User: How does a binder grip a face of beta strands where oily and aromatic side chains lie among charges of both signs? My target is a bacterial ABM domain-containing protein, and my binder is a 94-residue helical minibinder.

Target: MIHTTTVTLAPADVLARAQQFFADRVPHAAAFVEKSGPTFLTLRGQGGEEVVFGVWTDSENGVTRVRASTLFFDQAIDRFFSTLPLASQVEVA

Starting binder: SALERAKSDVRDVFADTFDRLVAAGDRLTKAEVLATFREVARGRPHAREMVEMFEEVLDEFGLKEFSNEDIFDALMEFFRRMYARLEAEAAAAQ

Folding the sequences together gives this model.
Amino acid sequence: MIHTTTVTLAPADVLARAQQFFADRVPHAAAFVEKSGPTFLTLRGQGGEEVVFGVWTDSENGVTRVRASTLFFDQAIDRFFSTLPLASQVEVA
Amino acid sequence: SALERAKSDVRDVFADTFDRLVAAGDRLTKAEVLATFREVARGRPHAREMVEMFEEVLDEFGLKEFSNEDIFDALMEFFRRMYARLEAEAAAAQ
């Protein structure tokens, strides 16, 4: 499933938090970093399951966009997103 | 191993292509997206196969313009298809 959110952190900060979250909080999967860069992060669980993050600045709206793809870690992504400072709360009218 | 090296190339092509396309802007044509992918893939093992796969994926999306979200999703589909193909080829060689 694809997960998406918008946050107020810089892309690098989001990716650093993602690495820490999955290292600490997905105990049976023991996910480890397979590839990282300025806009992406690939994690792989013990059973070969992947989680891929894409993170970039939306300069028109002044926010960071986060998109994640996984087959097996949907709840973990939802929990991770709940730890982030969401930009959408600023837009409530 | 040859399989793990080929998988690493797929990851590198994904990563480098996404980095360049995000830097290029948020509304790109198929031609622009594919041109960048070709530049990143050039000279790598399986380059022709990767380009053919990614073009096929882009055609299936059928979009006039691709957002950064569309590009991520297309690269994810390419990534999954290439992994599956490489694993099947390795299994057949045993």

Reply: It has to cover nonpolar surface without burying unpaired charges, here using helices 1 and 4. All structures and outcomes that follow are computed, not measured, and may be mistaken. Each step is compared with the baseline, the best design so far.

User: Binder Phe72, on helix 4, rests against target Val52, Phe53, Gly54, Arg67 and Ser69. Does Phe72 to Ile compromise binding?

Reply: Yes, predicted binding suffers greatly. No reliable pose emerges, perhaps because a smaller, branched side chain cannot cover the strands as a flat ring does.

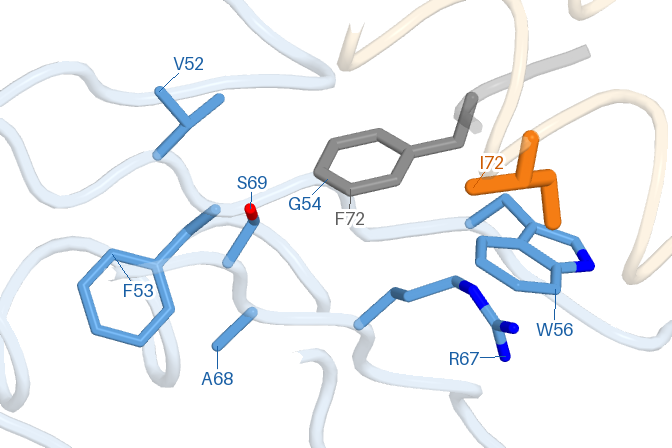
Phe72 to Ile near target Val52, Gly54 and Arg67, with the old side chain gray, the new one orange and target residues blue. Throughout, dashed lines are the polar contacts of just the one model drawn; a bond that most other predictions lack is treated as absent in the text.

User: Binder Phe79, on helix 4, touches target Glu50. With Phe79 to Lys, does the binder become less sticky?

Reply: No, it is predicted to be stickier. Lysine forms a salt bridge with Glu50, probably suiting that acid better than a ring does. Binder Val22 also gains contact with target Thr39. This becomes the baseline.

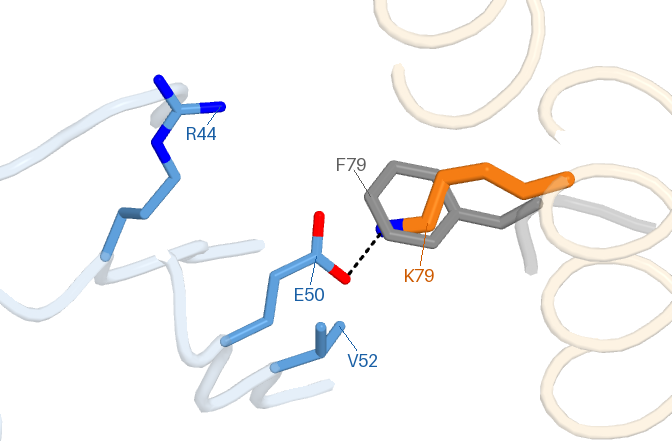
Phe79 to Lys near target Arg44, Glu50 and Val52.

User: Binder Asn68, on helix 4, touches target Trp56. Is Asn68 to His better, worse or a tie?

Reply: Worse, as modelled. Histidine touches the same tryptophan, so the contacts leave the loss unexplained.

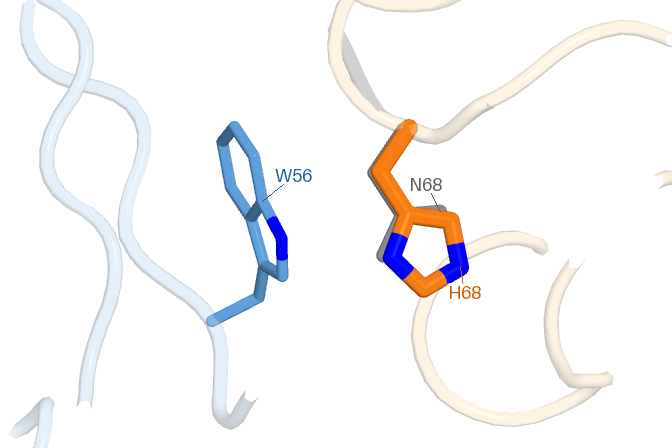
Asn68 to His beside target Trp56.

User: On helix 1, binder Phe14 touches target Val52, Asp19 touches target Pro38 and hydrogen-bonds to Thr39, and Ala24 has no steady partner. Do Phe14 to Gln, Asp19 to Glu and Ala24 to Gly together compromise binding?

Reply: No, they bring a predicted improvement, and all enter the baseline. Binder Gln14, Phe18 and Phe72 gain contact with target Phe40, while Glu19 keeps Pro38 but loses the hydrogen bonds. The added packing may outweigh that loss, though no single replacement can be credited.

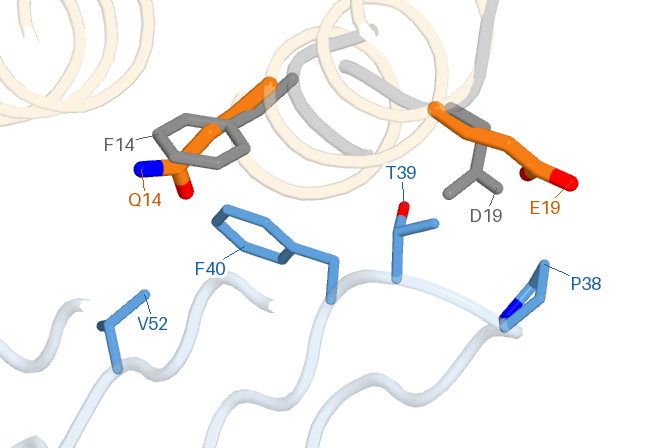
Phe14 to Gln and Asp19 to Glu near target Pro38, Thr39, Phe40 and Val52.

User: Binder Phe72 lies across the strands, and neighboring Asp73 pairs with target Arg67. Do Phe72 to Ile and Asp73 to Ser make the binder less sticky?

Reply: Yes, far less by prediction, with no dependable pose. Ile72 was already damaging alone, so serine's share is unclear.

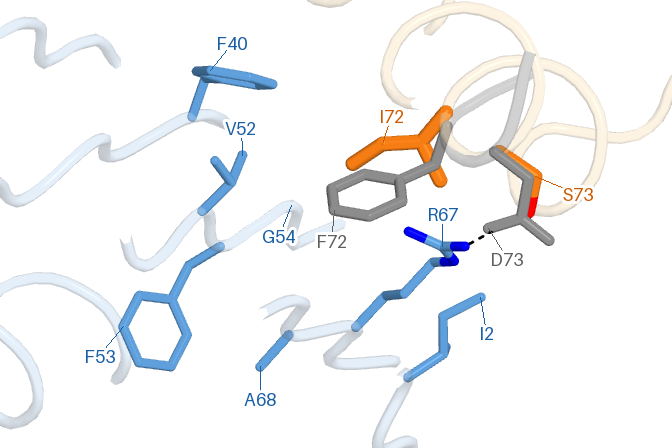
Phe72 to Ile and Asp73 to Ser near target Phe40, Val52 and Arg67.

User: Binder Glu69, on helix 4, touches target Trp56 and Arg67, the partner of binder Asp73. How do Glu69 to Ile and Asp73 to Tyr rate: better, worse or tie?

Reply: Far worse, as computed, and the binder's placement becomes uncertain. Removing both acids probably leaves that arginine without a countercharge.

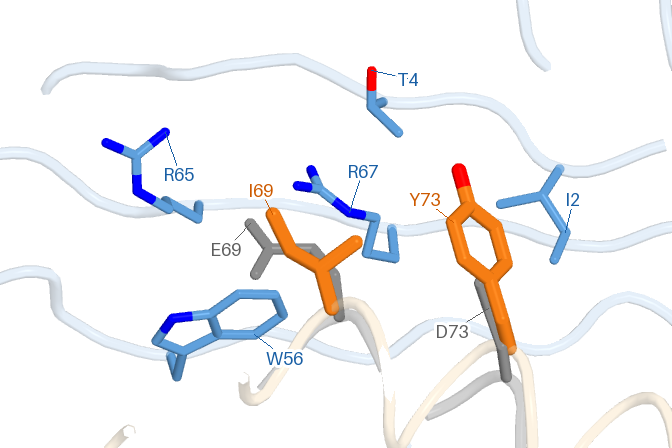
Glu69 to Ile and Asp73 to Tyr near target Trp56, Arg65 and Arg67.

User: Binder Arg11, on helix 1, pairs with target Glu34 near the like-charged Arg44. Binder Tyr83, on helix 4, grazes target Glu50. Do Arg11 to Lys and Tyr83 to Lys compromise binding?

Reply: No, predicted binding roughly matches the baseline, which stays. Lys11 keeps the salt bridge and Lys83 only brushes Glu50, which may be why little changes.

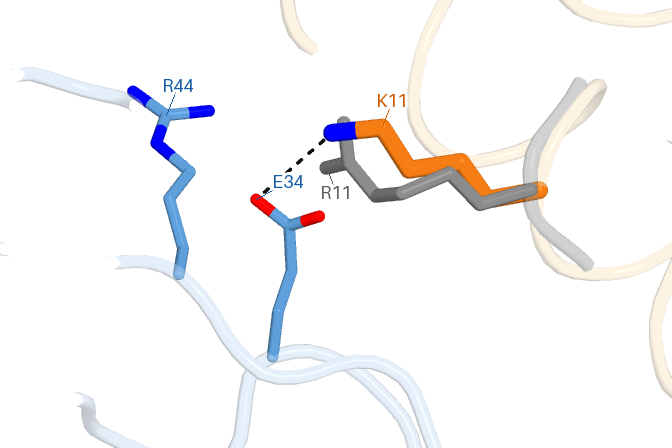
Arg11 to Lys near target Glu34 and Arg44.

User: Binder Phe72 covers a patch including target Phe40, Val52 and Gly54. Is the binder less sticky with Phe72 to Gln?

Reply: Yes, much less in the prediction, and no trustworthy pose remains. A polar amide apparently substitutes for the ring no more successfully than isoleucine.

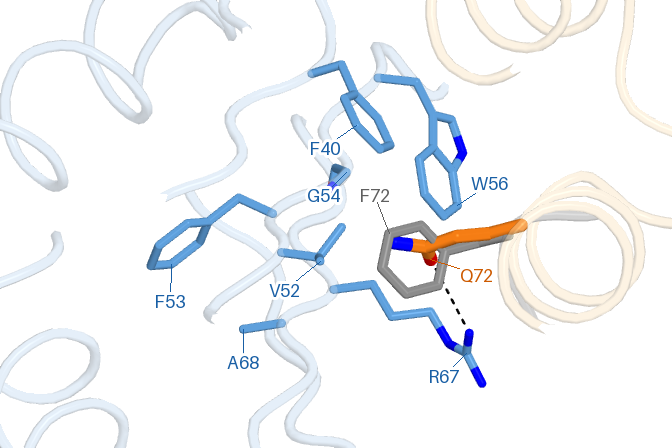
Phe72 to Gln near target Phe40, Val52 and Gly54.

User: Binder Gln14 leans on target Phe40. Tag Gln14 to Lys as better, worse or tie.

Reply: Worse, by a large computed margin. Lysine still touches Phe40, but binder Phe72 loses target Phe53. A charge beside this nonpolar patch may be costly to shield from water.

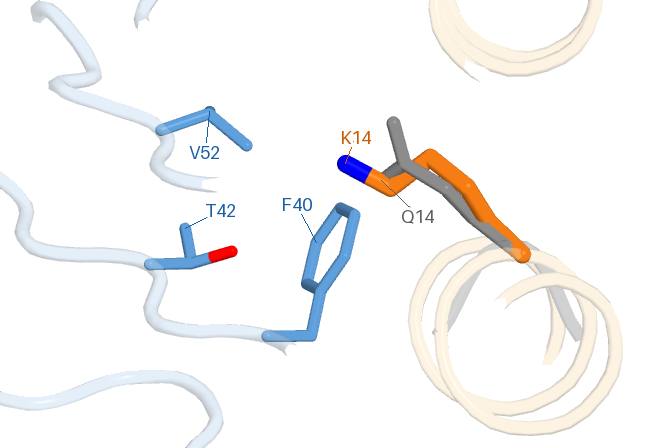
Gln14 to Lys near target Phe40, Thr42 and Val52.

User: Binder Asn68 still touches target Trp56. Does Asn68 to His compromise binding on the present baseline?

Reply: No, this time the prediction is about level, and Asn68 stays. Histidine adds a hydrogen bond to Trp56, while binder Glu4 pairs with target Arg44 and binder Tyr83 settles against target Glu50. These additions bring no clear benefit.

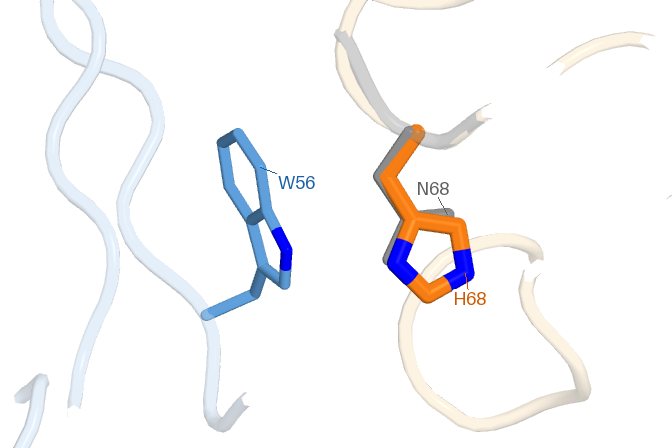
Asn68 to His beside target Trp56.

User: Binder Asp73 forms a salt bridge with target Arg67. Does Asp73 to Trp make the binder less sticky?

Reply: Yes, weaker binding is expected. Tryptophan lies against target Ile2 and Arg67, and binder Glu69 and Arg11 gain salt bridges to target Arg67 and Glu50, respectively. These seemingly fail to repay the loss of aspartate.

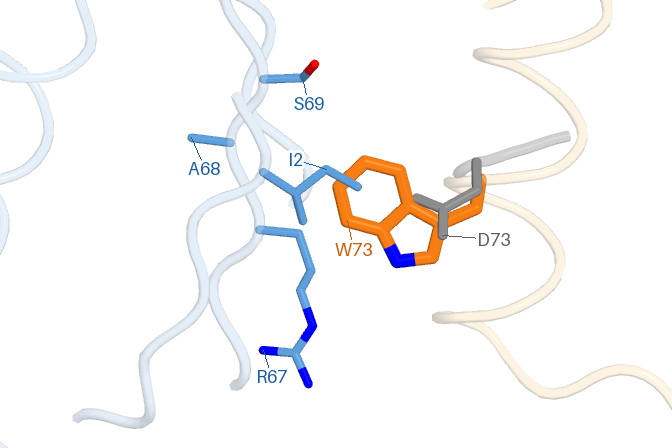
Asp73 to Trp near target Ile2 and Arg67.

User: Binder Gln14 touches target Phe40, Ala15 touches target Lys35 and Phe40, and Met76, on helix 4, touches target Val52 and Ser69. Are Gln14 to Val, Ala15 to Glu and Met76 to Ile together better, worse or a tie?

Reply: Worse, by prediction. Val14 and Glu15 keep those partners, and Glu15 adds a hydrogen bond to target Thr42, but Ile76 loses Ser69. Shorter reach or the lower helix preference of beta-branched residues could contribute, though the replacements cannot be separated.

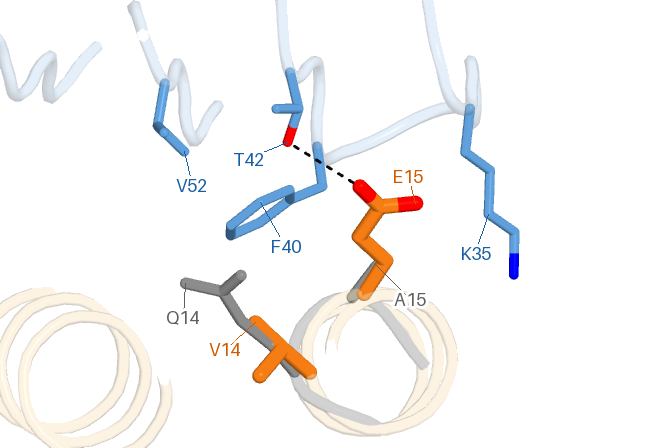
Gln14 to Val and Ala15 to Glu near target Lys35, Phe40 and Thr42.

User: Binder Glu19 touches target Pro38, while Leu28, in a binder loop, has no steady partner. Do Glu19 to Asp and Leu28 to His compromise binding?

Reply: No, the predicted improvement is large, and both join the baseline. Asp19 hydrogen-bonds to target Thr39 and the backbone of Thr39 and Phe40, while His28 makes no lasting contact. Binder Glu4 pairs with target Arg44, and binder Arg11 and Tyr83 engage target Glu50. The shorter acid plausibly fits the target loop better, though this step does not isolate it.

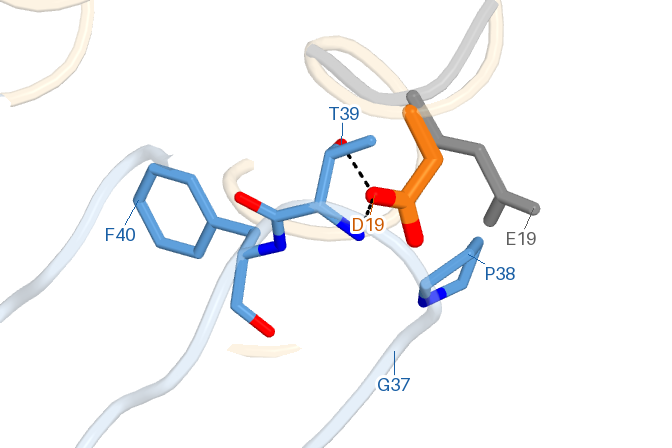
Glu19 to Asp near target Pro38, Thr39 and Phe40.

User: Binder Glu4, on helix 1, now pairs with target Arg44. Is the binder less sticky with Glu4 to Arg?

Reply: No, it is modelled as about equally sticky, and Glu4 stays. Arginine finds no steady partner, suggesting that this salt bridge contributes little.

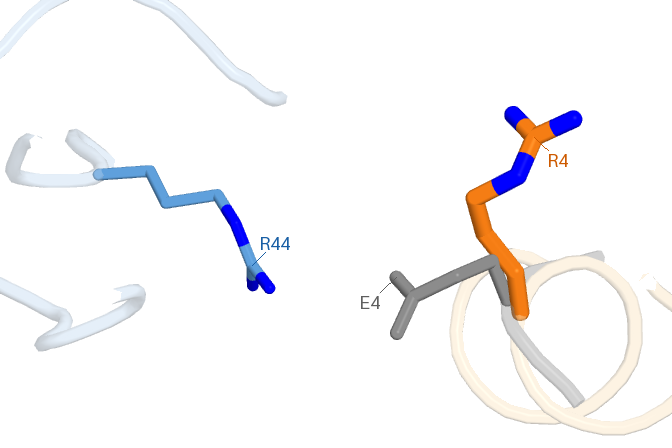
Glu4 to Arg near target Arg44.

User: Binder Asp12, on helix 1, pairs with target Lys35, and binder Tyr83 hydrogen-bonds to target Glu50. Tag Asp12 to Gln with Tyr83 to Arg: better, worse or tie?

Reply: Much worse, as predicted. Arg83 forms a salt bridge with Glu50, but Gln12 hardly reaches Lys35. Binder Glu4 and Arg11 lose their bridges to target Arg44 and Glu50, and binder Asp19 loses its bond to the backbone of target Phe40. Helix 1 may be loosened, through either replacement.

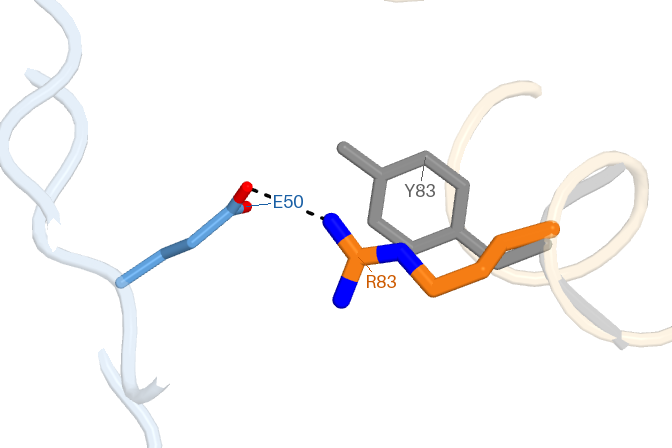
Tyr83 to Arg beside target Glu50.

User: Binder Val22, on helix 1, touches target Thr39 and Trp56. Does Val22 to Asn compromise binding?

Reply: No, computed binding about matches the baseline, so Val22 stays. Asparagine keeps both contacts and hydrogen-bonds to target Thr39 and the backbone of Val55, perhaps just repaying the cost of shedding water.

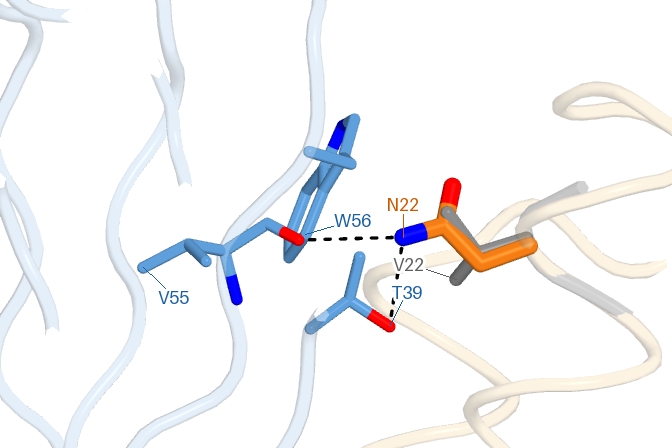
Val22 to Asn near target Thr39, Val55 and Trp56.

User: Which design is best overall?

Reply: The one carrying Phe14 to Gln, Ala24 to Gly, Leu28 to His and Phe79 to Lys, with Asp19 restored. It is predicted to bind far better than the start, with a confidently modelled interface.

Final binder: SALERAKSDVRDVQADTFDRLVAGGDRHTKAEVLATFREVARGRPHAREMVEMFEEVLDEFGLKEFSNEDIFDALMEFKRRMYARLEAEAAAAQ

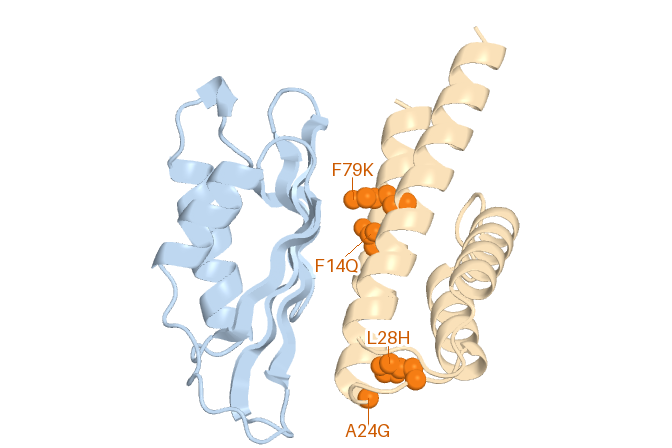
The final complex, with the target pale blue, the binder pale orange and side chains that differ from the start as orange spheres.

User: What does this target want from a binder?

Reply: The predictions favor an aromatic ring at binder position 72, over target Phe40, Val52 and Gly54, with binder Phe18 and Met76 packing alongside. Around that core they favor complementary charges: Asp73 and Glu69 by target Arg67, Lys79 by target Glu50, and probably Asp12 by target Lys35. A short acid at binder position 19 appears to suit the target's Thr39 loop, and neutral glutamine suits position 14.

Binder positions 4, 11 and 22 tolerate the replacements tried, and extra hydrogen bonds alone promise no gain. The predictions disfavor losing the ring at 72, placing lysine at 14, or trading the acids facing target Arg67 for bulky, uncharged side chains.